# Tuning a helical minibinder against a ferritin-like protein

The target is a ferritin-like diiron domain-containing protein from an Eisenbacteria bacterium, possibly one domain of a longer chain.

Target sequence: MAFGRAAPDRIGDFHPSDGASTRRGSRQDPRRSAMPVKIANRSKLITLLNQALGWELRAQALYAHYAAYVKGLEALTLAEHFEEEATESFGHAKKVRDIIAALDGEAVTTRDGAPIVHTEDVKTMLEEGLKTESKAAATYQKIVPLVKAHPVFYHTIFHILKDETNSVIEMEALLGR

Starting binder, 68 residues: MDPTNKELAEQYYALKDDLEELGFDTLAEVIEGIAEFAEYADPVAKEFLKDMVKNTRNFVDKVRAARA

Predicted structure:
Amino acid sequence: MAFGRAAPDRIGDFHPSDGASTRRGSRQDPRRSAMPVKIANRSKLITLLNQALGWELRAQALYAHYAAYVKGLEALTLAEHFEEEATESFGHAKKVRDIIAALDGEAVTTRDGAPIVHTEDVKTMLEEGLKTESKAAATYQKIVPLVKAHPVFYHTIFHILKDETNSVIEMEALLGR
Amino acid sequence: MDPTNKELAEQYYALKDDLEELGFDTLAEVIEGIAEFAEYADPVAKEFLKDMVKNTRNFVDKVRAARA
Repeated sequence: MAFGRAAPDRIGDFHPSDGASTRRGSRQDPRRSAMPVKIANRSKLITLLNQALGWELRAQALYAHYAAYVKGLEALTLAEHFEEEATESFGHAKKVRDIIAALDGEAVTTRDGAPIVHTEDVKTMLEEGLKTESKAAATYQKIVPLVKAHPVFYHTIFHILKDETNSVIEMEALLGR
Repeated sequence: MDPTNKELAEQYYALKDDLEELGFDTLAEVIEGIAEFAEYADPVAKEFLKDMVKNTRNFVDKVRAARA
């Protein structure tokens, strides 16, 4: 999506067949050639986006791990649910990383550093997921106002926040309290 | 029926209160944070907000039905 208008020139003008000036090439990396991004507090935004990325990488690892270790009658459906949550977190991580790159920030490559609790107890798995999802949601809530002036970032972050909030609801429902 | 942004924010705050009453403090805190954006959401964000409030209300209704 455009982050403002670039000034392409295509060309073409009225040179009969010249449009193809050997000018600079069109191999621009979209992340490098996007229109200037107007974001207040760019450094704070990159810091918060990296915190969110850390939570997404944690969630990806956490749910992939628990999918392999859930046992008993619940394994047939809950393992698949955990795999879906891990896949969703991978997708969120990609979107957040792309935003950091578009801001010329350096994305973290490590997840939140707290150990992932190894367990085969479903209640513990769900409590750890709930904690991770709620921390991610809180982080995205801090990001929303910082991206409001950039509609593409704003709507992307809001969509992820919706997904995180739904995951919190799902974890609470699965916990059965 | 399409609620105003203010009406939508009021629904979120009511759900936050319901969730606290039911003992879901973590989710209540998340819902309260979302309510703070609702009044100023643009049309696209408003559609996400309408989906989330519906899902949250369904959860509250299911919990109340199960405990009844």

The site is mostly helical. Its greasy patches include A137, V144, F158, L161, V168, I169 and A173, and around them lie polar or charged residues: Q141, K148, H155, K162, E172 and, in a loop, R177. The starting binder lays helices 2 and 3 across this surface. From helix 2, L27, V30, I34 and F37 supply nonpolar contact. From helix 3, F48, L49, M52 and F59 do the same, while D51 forms a salt bridge with K162. In the loop between them, D42 hydrogen-bonds to H155.

No lab measurement stands behind what follows: structures and outcomes alike are computed, with each effect called from how a structure prediction model rates the interface. Each variant is compared with the current lead, and its edit is carried forward only if it is predicted to do better. Try guessing each outcome before reading on.

## 1. Y12H

The edit swaps an aromatic residue for a smaller, more polar one in helix 1 of the binder. Y12 makes no lasting contact with the target.

Following Y12H, the target is predicted to be bound better than by the starting design, so H12 joins the current lead. H12 doesn't touch the target either, and the one recorded change is that M52 loses T165. The contacts don't explain the gain.

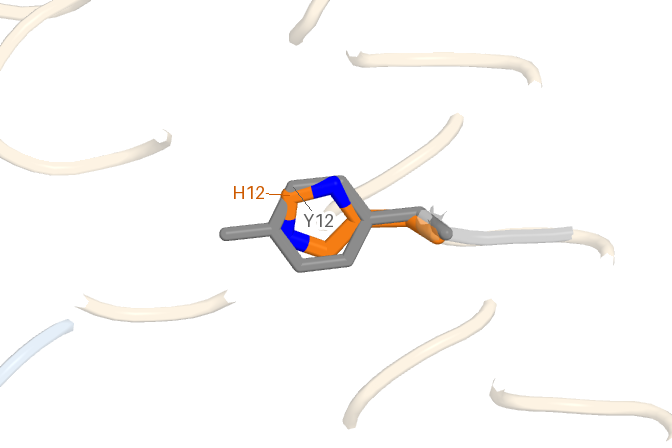
Close-up of Y12H, with the old side chain in gray and the new one in orange; no target residue is close enough to be drawn. Throughout, dashed lines are the polar contacts of just the one model drawn; the discussion ignores those that don't recur across predictions.

## 2. V44Q

V44 sits near the start of helix 3, where its small nonpolar side chain rests against the target's H155. The edit makes it longer and polar.

The model says V44Q greatly weakens the interface with the target, and the lead keeps V44. Q44 still touches H155 and even adds a hydrogen bond to it. Elsewhere, though, I34 loses T165, D42 loses its packing on H155 and M52 loses F158. Perhaps a polar side chain here costs more than one hydrogen bond returns.

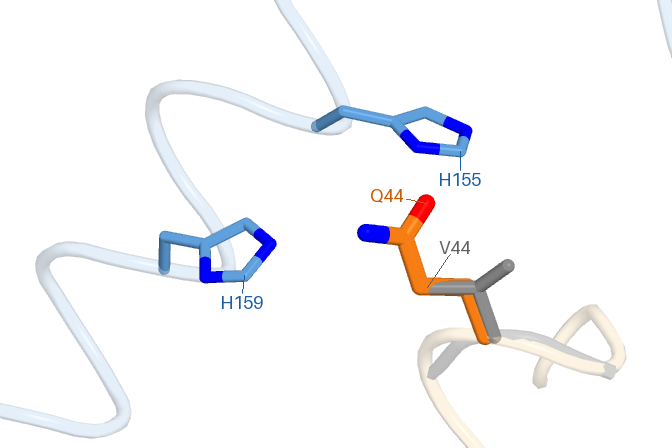
Close-up of V44Q, with the old binder laid onto the new pose and the target's H155 and H159 drawn.

## 3. M52E

M52, in the middle of helix 3, lies against the target's F158, L161 and K162. The edit replaces a flexible nonpolar side chain with a negatively charged one.

Computed for M52E: far weaker binding to the target. M52 stays. E52 reaches only T165, and the losses extend to F24's contact with R177 and R67's hydrogen bond to that residue's backbone. A likely reason is that a charged group is a poor stand-in for a nonpolar one beside F158 and L161, even with K162 nearby.

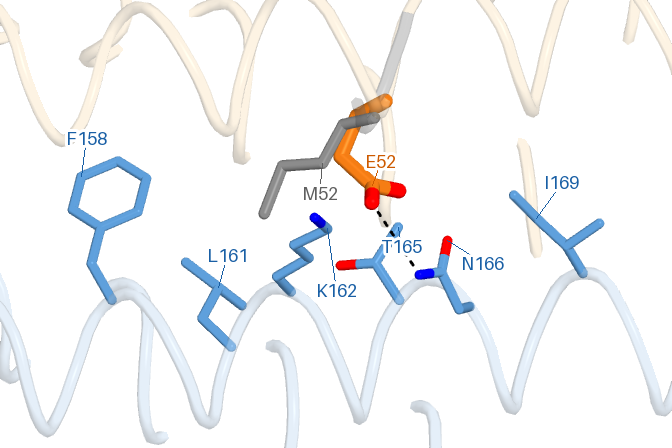
Close-up of M52E, with the target's F158, L161, K162, T165, N166 and I169 drawn.

## 4. L27V

L27, early in helix 2, packs against V168 and I169 on the target. The edit keeps the side chain nonpolar but trims it.

Following L27V, the target is predicted to be bound far worse than by the current lead, which keeps L27. The contact list gives little warning: V27 still meets V168 and I169, and adds E172. The smaller side chain may simply fill this spot less well.

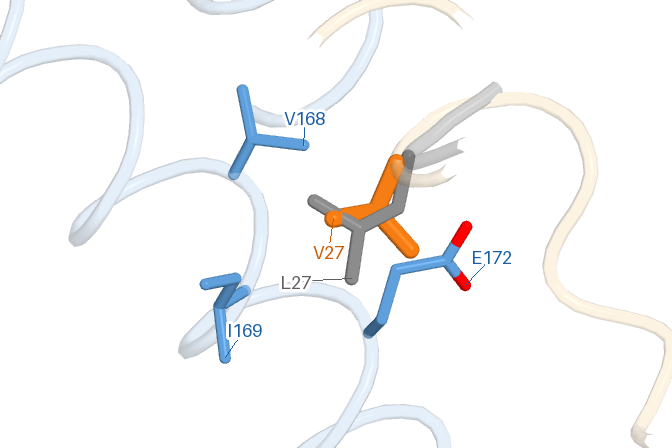
Close-up of L27V, with the target's V168, I169 and E172 drawn.

## 5. A41F

A41 is in the loop between helices 2 and 3 and only grazes the target's Y154. The edit puts a large aromatic ring there.

The model says A41F greatly weakens the interface with the target, so A41 remains. F41 does find partners in V144 and F158, while L27 gains E172 and M52 gains T165. In exchange, D42 loses both its packing and its hydrogen bond to H155, and V44 lets go of H155 too. The bulky ring may disturb its neighbors more than its own contacts repay.

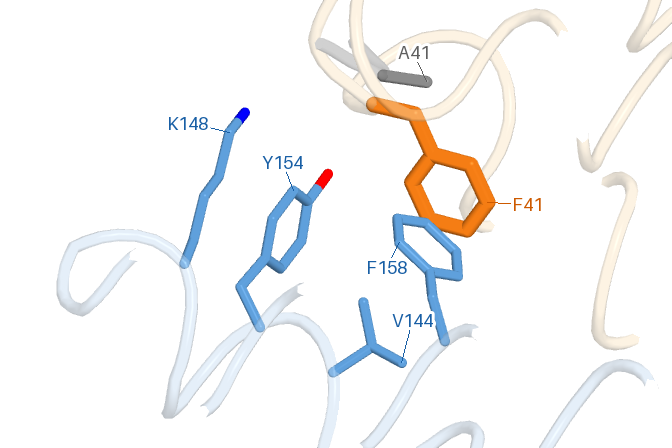
Close-up of A41F, with the target's V144, K148, Y154 and F158 drawn.

## 6. D42K

D42, next along the same loop, packs on the target's Y154 and H155 and hydrogen-bonds to H155. The edit reverses its charge.

Computed for D42K: far weaker binding to the target. D42 stays in the lead. K42 loses H155, packs on K148 and Y154, and makes a hydrogen bond to Y154 through its own backbone. Farther off, D51 no longer packs on K162 and R67 loses its hydrogen bond to R177. Placing a positive charge beside the target's K148 probably hurts, since like charges repel.

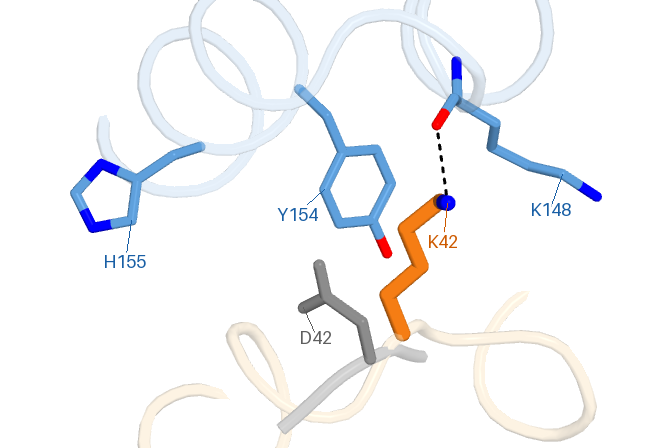
Close-up of D42K, with the target's K148, Y154 and H155 drawn.

## 7. L27E

This variant returns to L27 and its nonpolar partners V168 and I169, now with a negatively charged side chain.

Following L27E, the target is predicted to be bound far worse than by the current lead, and L27 is kept. The model can't settle on a trustworthy placement for E27, so its new contacts can't be read. A charge set against two greasy residues is a plausible cause.

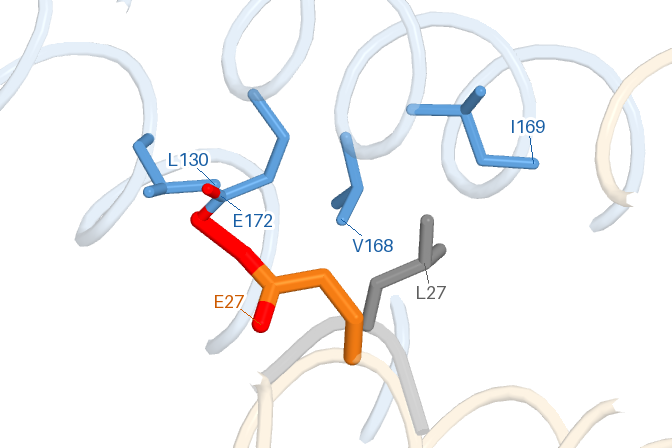
Close-up of L27E, with the target's L130, V168, I169 and E172 drawn.

## 8. L27H

The same leucine, with the same two partners, is now exchanged for histidine, a polar ring.

The model says L27H greatly weakens the interface with the target, so L27 holds its place. Again the new side chain has no reliable position. Histidine's polarity likely suits V168 and I169 poorly.

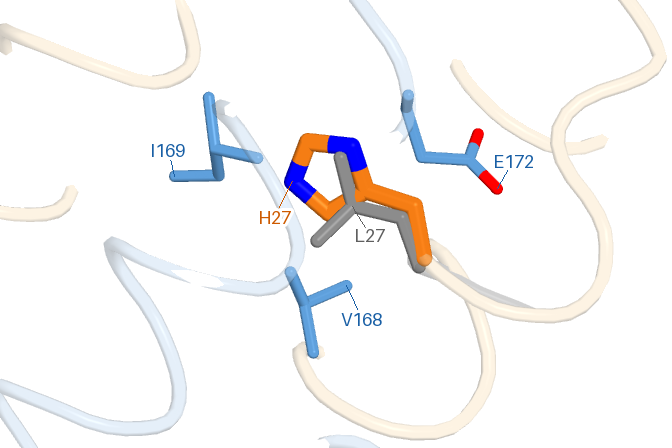
Close-up of L27H, with the target's V168, I169 and E172 drawn.

## 9. T56I

T56, on helix 3, just brushes the target's I169. The edit offers that residue a larger, fully nonpolar neighbor.

Computed for T56I: far weaker binding to the target. T56 stays. I56 brushes I169 no more firmly than before, and M52 trades F158 for T165. Nothing in these contacts accounts for so large a drop.

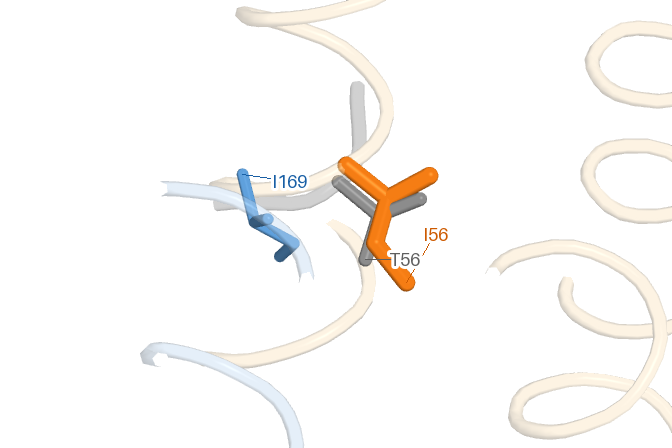
Close-up of T56I, with the target's I169 drawn.

## 10. F37M

F37, toward the end of helix 2, packs on the target's Q141, V144, F158 and L161. The edit exchanges a rigid aromatic ring for a flexible nonpolar chain.

Following F37M, the target is predicted to be bound better than by the current lead, so M37 joins H12 in a new lead. M37 keeps all four partners. T26 loses L130, I34 loses T165, and M52 again trades F158 for T165, so that trade alone needn't be harmful. Methionine's flexibility may help it fit this nonpolar pocket, though the contacts don't prove it.

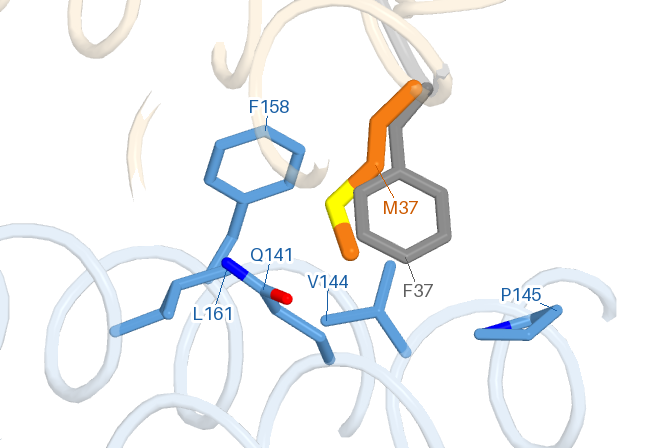
Close-up of F37M, with the target's Q141, V144, P145, F158 and L161 drawn.

## 11. L49Y

L49, on helix 3, packs on the target's F158. The edit brings in a bigger, aromatic side chain with a polar tip.

The model says L49Y greatly weakens the interface with the target, and L49 is retained. Y49 still packs on F158. T26 gains L130 and V30 swaps A137 for S134, but D42 loses its packing and hydrogen bond to H155. The bulkier ring may be hard to fit here.

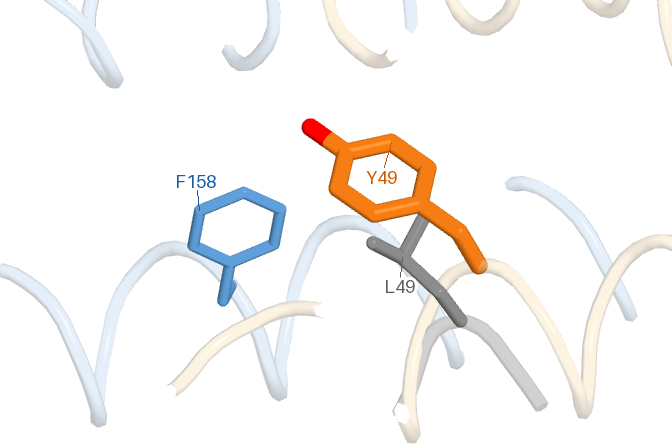
Close-up of L49Y, with the target's F158 drawn.

## 12. M1S

M1 is at the binder's loose front end, with no lasting contact to the target. The edit makes it small and polar.

Computed for M1S: essentially unaltered binding to the target. The lead keeps M1. S1 touches nothing either, and T26 gains L130. A residue this detached probably has little influence.

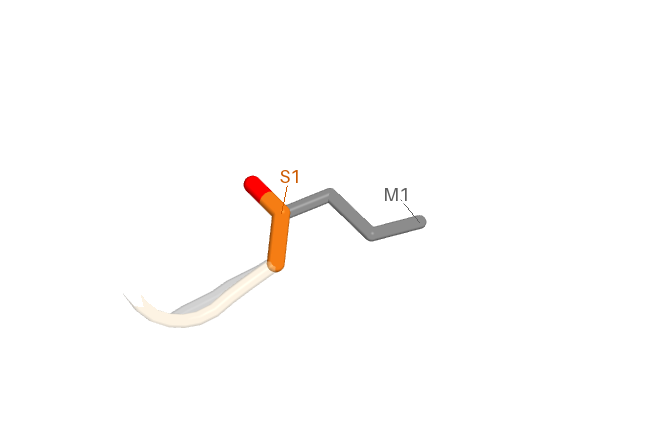
Close-up of M1S; no target residue is close enough to be drawn.

## 13. Y40D

Y40, in the loop after helix 2, skims the target's K148 and Y154. The edit replaces its ring with a negative charge.

Following Y40D, the target is predicted to be bound about as well as by the current lead, which stays as it is. D40 only skims K148, with no salt bridge seen. T26 gains L130, L27 gains a backbone hydrogen bond to E172, and V30 gains S134 while losing A137 and T165; I34 loses L161. Y40's light contact was probably worth little.

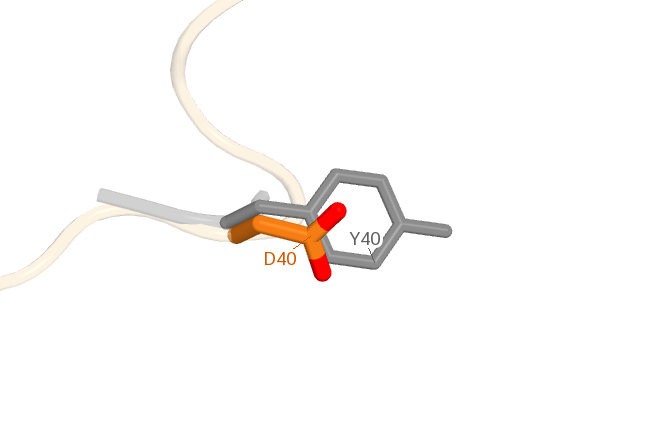
Close-up of Y40D, with the old binder laid onto the new pose; no target residue is close enough to be drawn.

## 14. R64K

R64, late in helix 3, has no lasting contact with the target. The edit swaps one positively charged side chain for another.

The model says R64K leaves the interface with the target about as it was, and R64 stays. K64 makes no contact either. With charge preserved and no partner involved, little change is unsurprising.

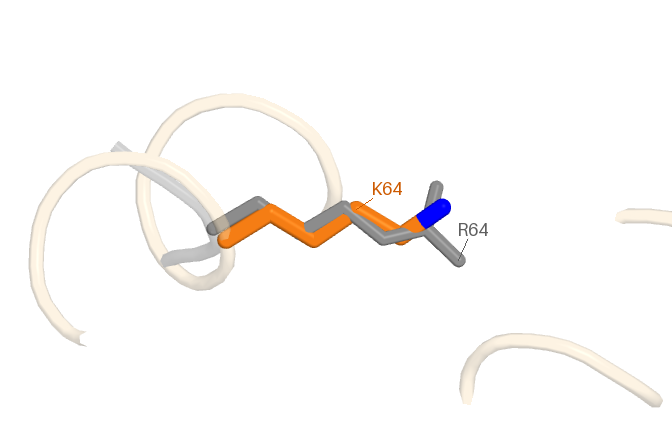
Close-up of R64K; no target residue is close enough to be drawn.

## 15. A45G

A45, on helix 3, packs on the target's Y154 and F158. The edit removes its small side chain altogether.

Computed for A45G: nearly unaltered binding to the target. A45 stays. G45 merely grazes F158, while T26 gains L130, V30 gains S134 and I34 gains Q141. So small a side chain may have had little to lose.

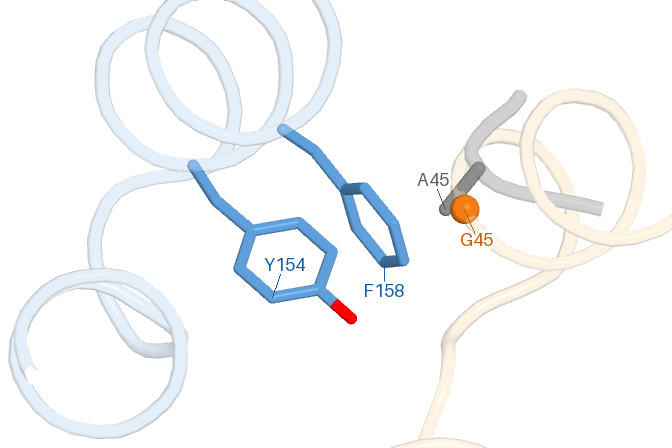
Close-up of A45G, with the target's Y154 and F158 drawn.

## 16. L49K

Back at L49, the contact with F158 now faces a long, positively charged replacement.

Following L49K, the target is predicted to be bound about as well as by the current lead, and L49 remains. K49 loses F158 entirely. F24 loses R177, I34 loses L161 and M37 loses Q141, while T26 gains L130, V30 gains S134 and L27 gains a backbone hydrogen bond to E172. L49's own contact seems dispensable, perhaps because other residues still cover F158.

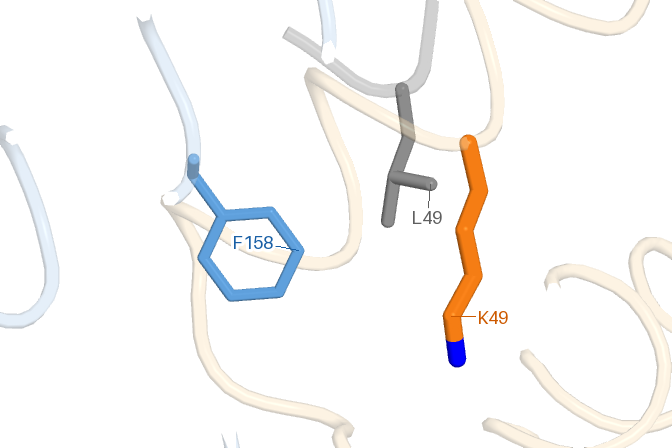
Close-up of L49K, with the target's F158 drawn.

## 17. L49I

The last edit at L49 is the mildest: isoleucine, equally nonpolar, facing the same F158.

The model says L49I leaves the interface with the target about as it was, so the lead is unchanged. I49 keeps F158. T26, V30 and L27 make the same gains as with L49K, yet D42 and V44 both lose H155. Similar size and polarity probably explain the tolerance at position 49 itself.

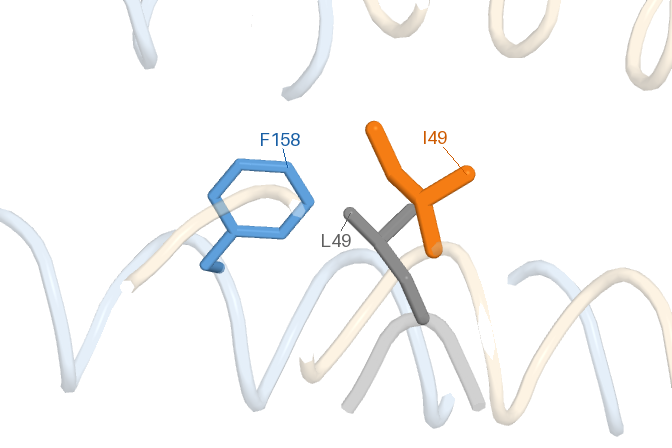
Close-up of L49I, with the target's F158 drawn.

## The final design

The overall best carries two edits, Y12H and F37M, and is predicted to bind far better than the starting design.

Final binder: MDPTNKELAEQHYALKDDLEELGFDTLAEVIEGIAEMAEYADPVAKEFLKDMVKNTRNFVDKVRAARA

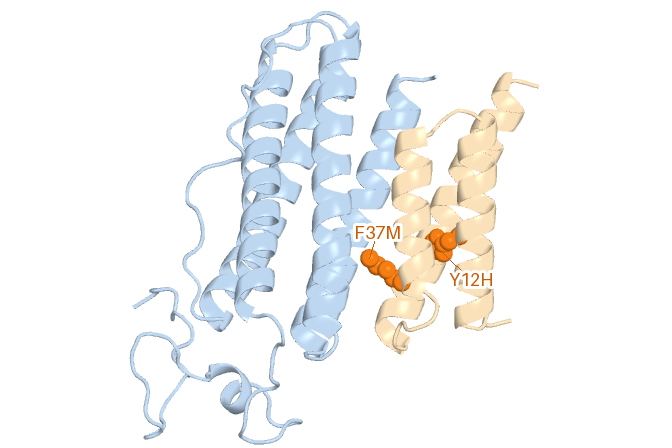
The whole final complex, with the target in pale blue, the binder in pale orange and the side chains that differ from the start as orange spheres.

## What this target wants from a binder

The predictions favor a nonpolar core on helices 2 and 3. Position 27 is the most demanding: facing V168 and I169, it favors leucine over the shorter valine and over charged or polar glutamate and histidine. Position 37 favors methionine over phenylalanine against Q141, V144, F158 and L161. Position 52 also favors methionine, not glutamate, near K162 and T165.

Around H155, the predictions favor a small nonpolar residue at 44 and a negative one at 42, with nothing bulky at 41. Some doubt remains, because L49I gives up the H155 contacts with little predicted cost. D51's salt bridge with K162 and R67's hydrogen bond to R177's backbone look worth keeping, though neither residue was itself varied.

Position 49 tolerates isoleucine or lysine but not tyrosine, and 45 tolerates glycine. Position 56 is best left as threonine, for reasons the contacts don't show. Residues away from the target are often neutral, as at 1 and 64, but Y12H shows they can matter. Above all, avoid judging an edit by its new contacts alone: V44Q and A41F both gain some and are still predicted to bind far worse.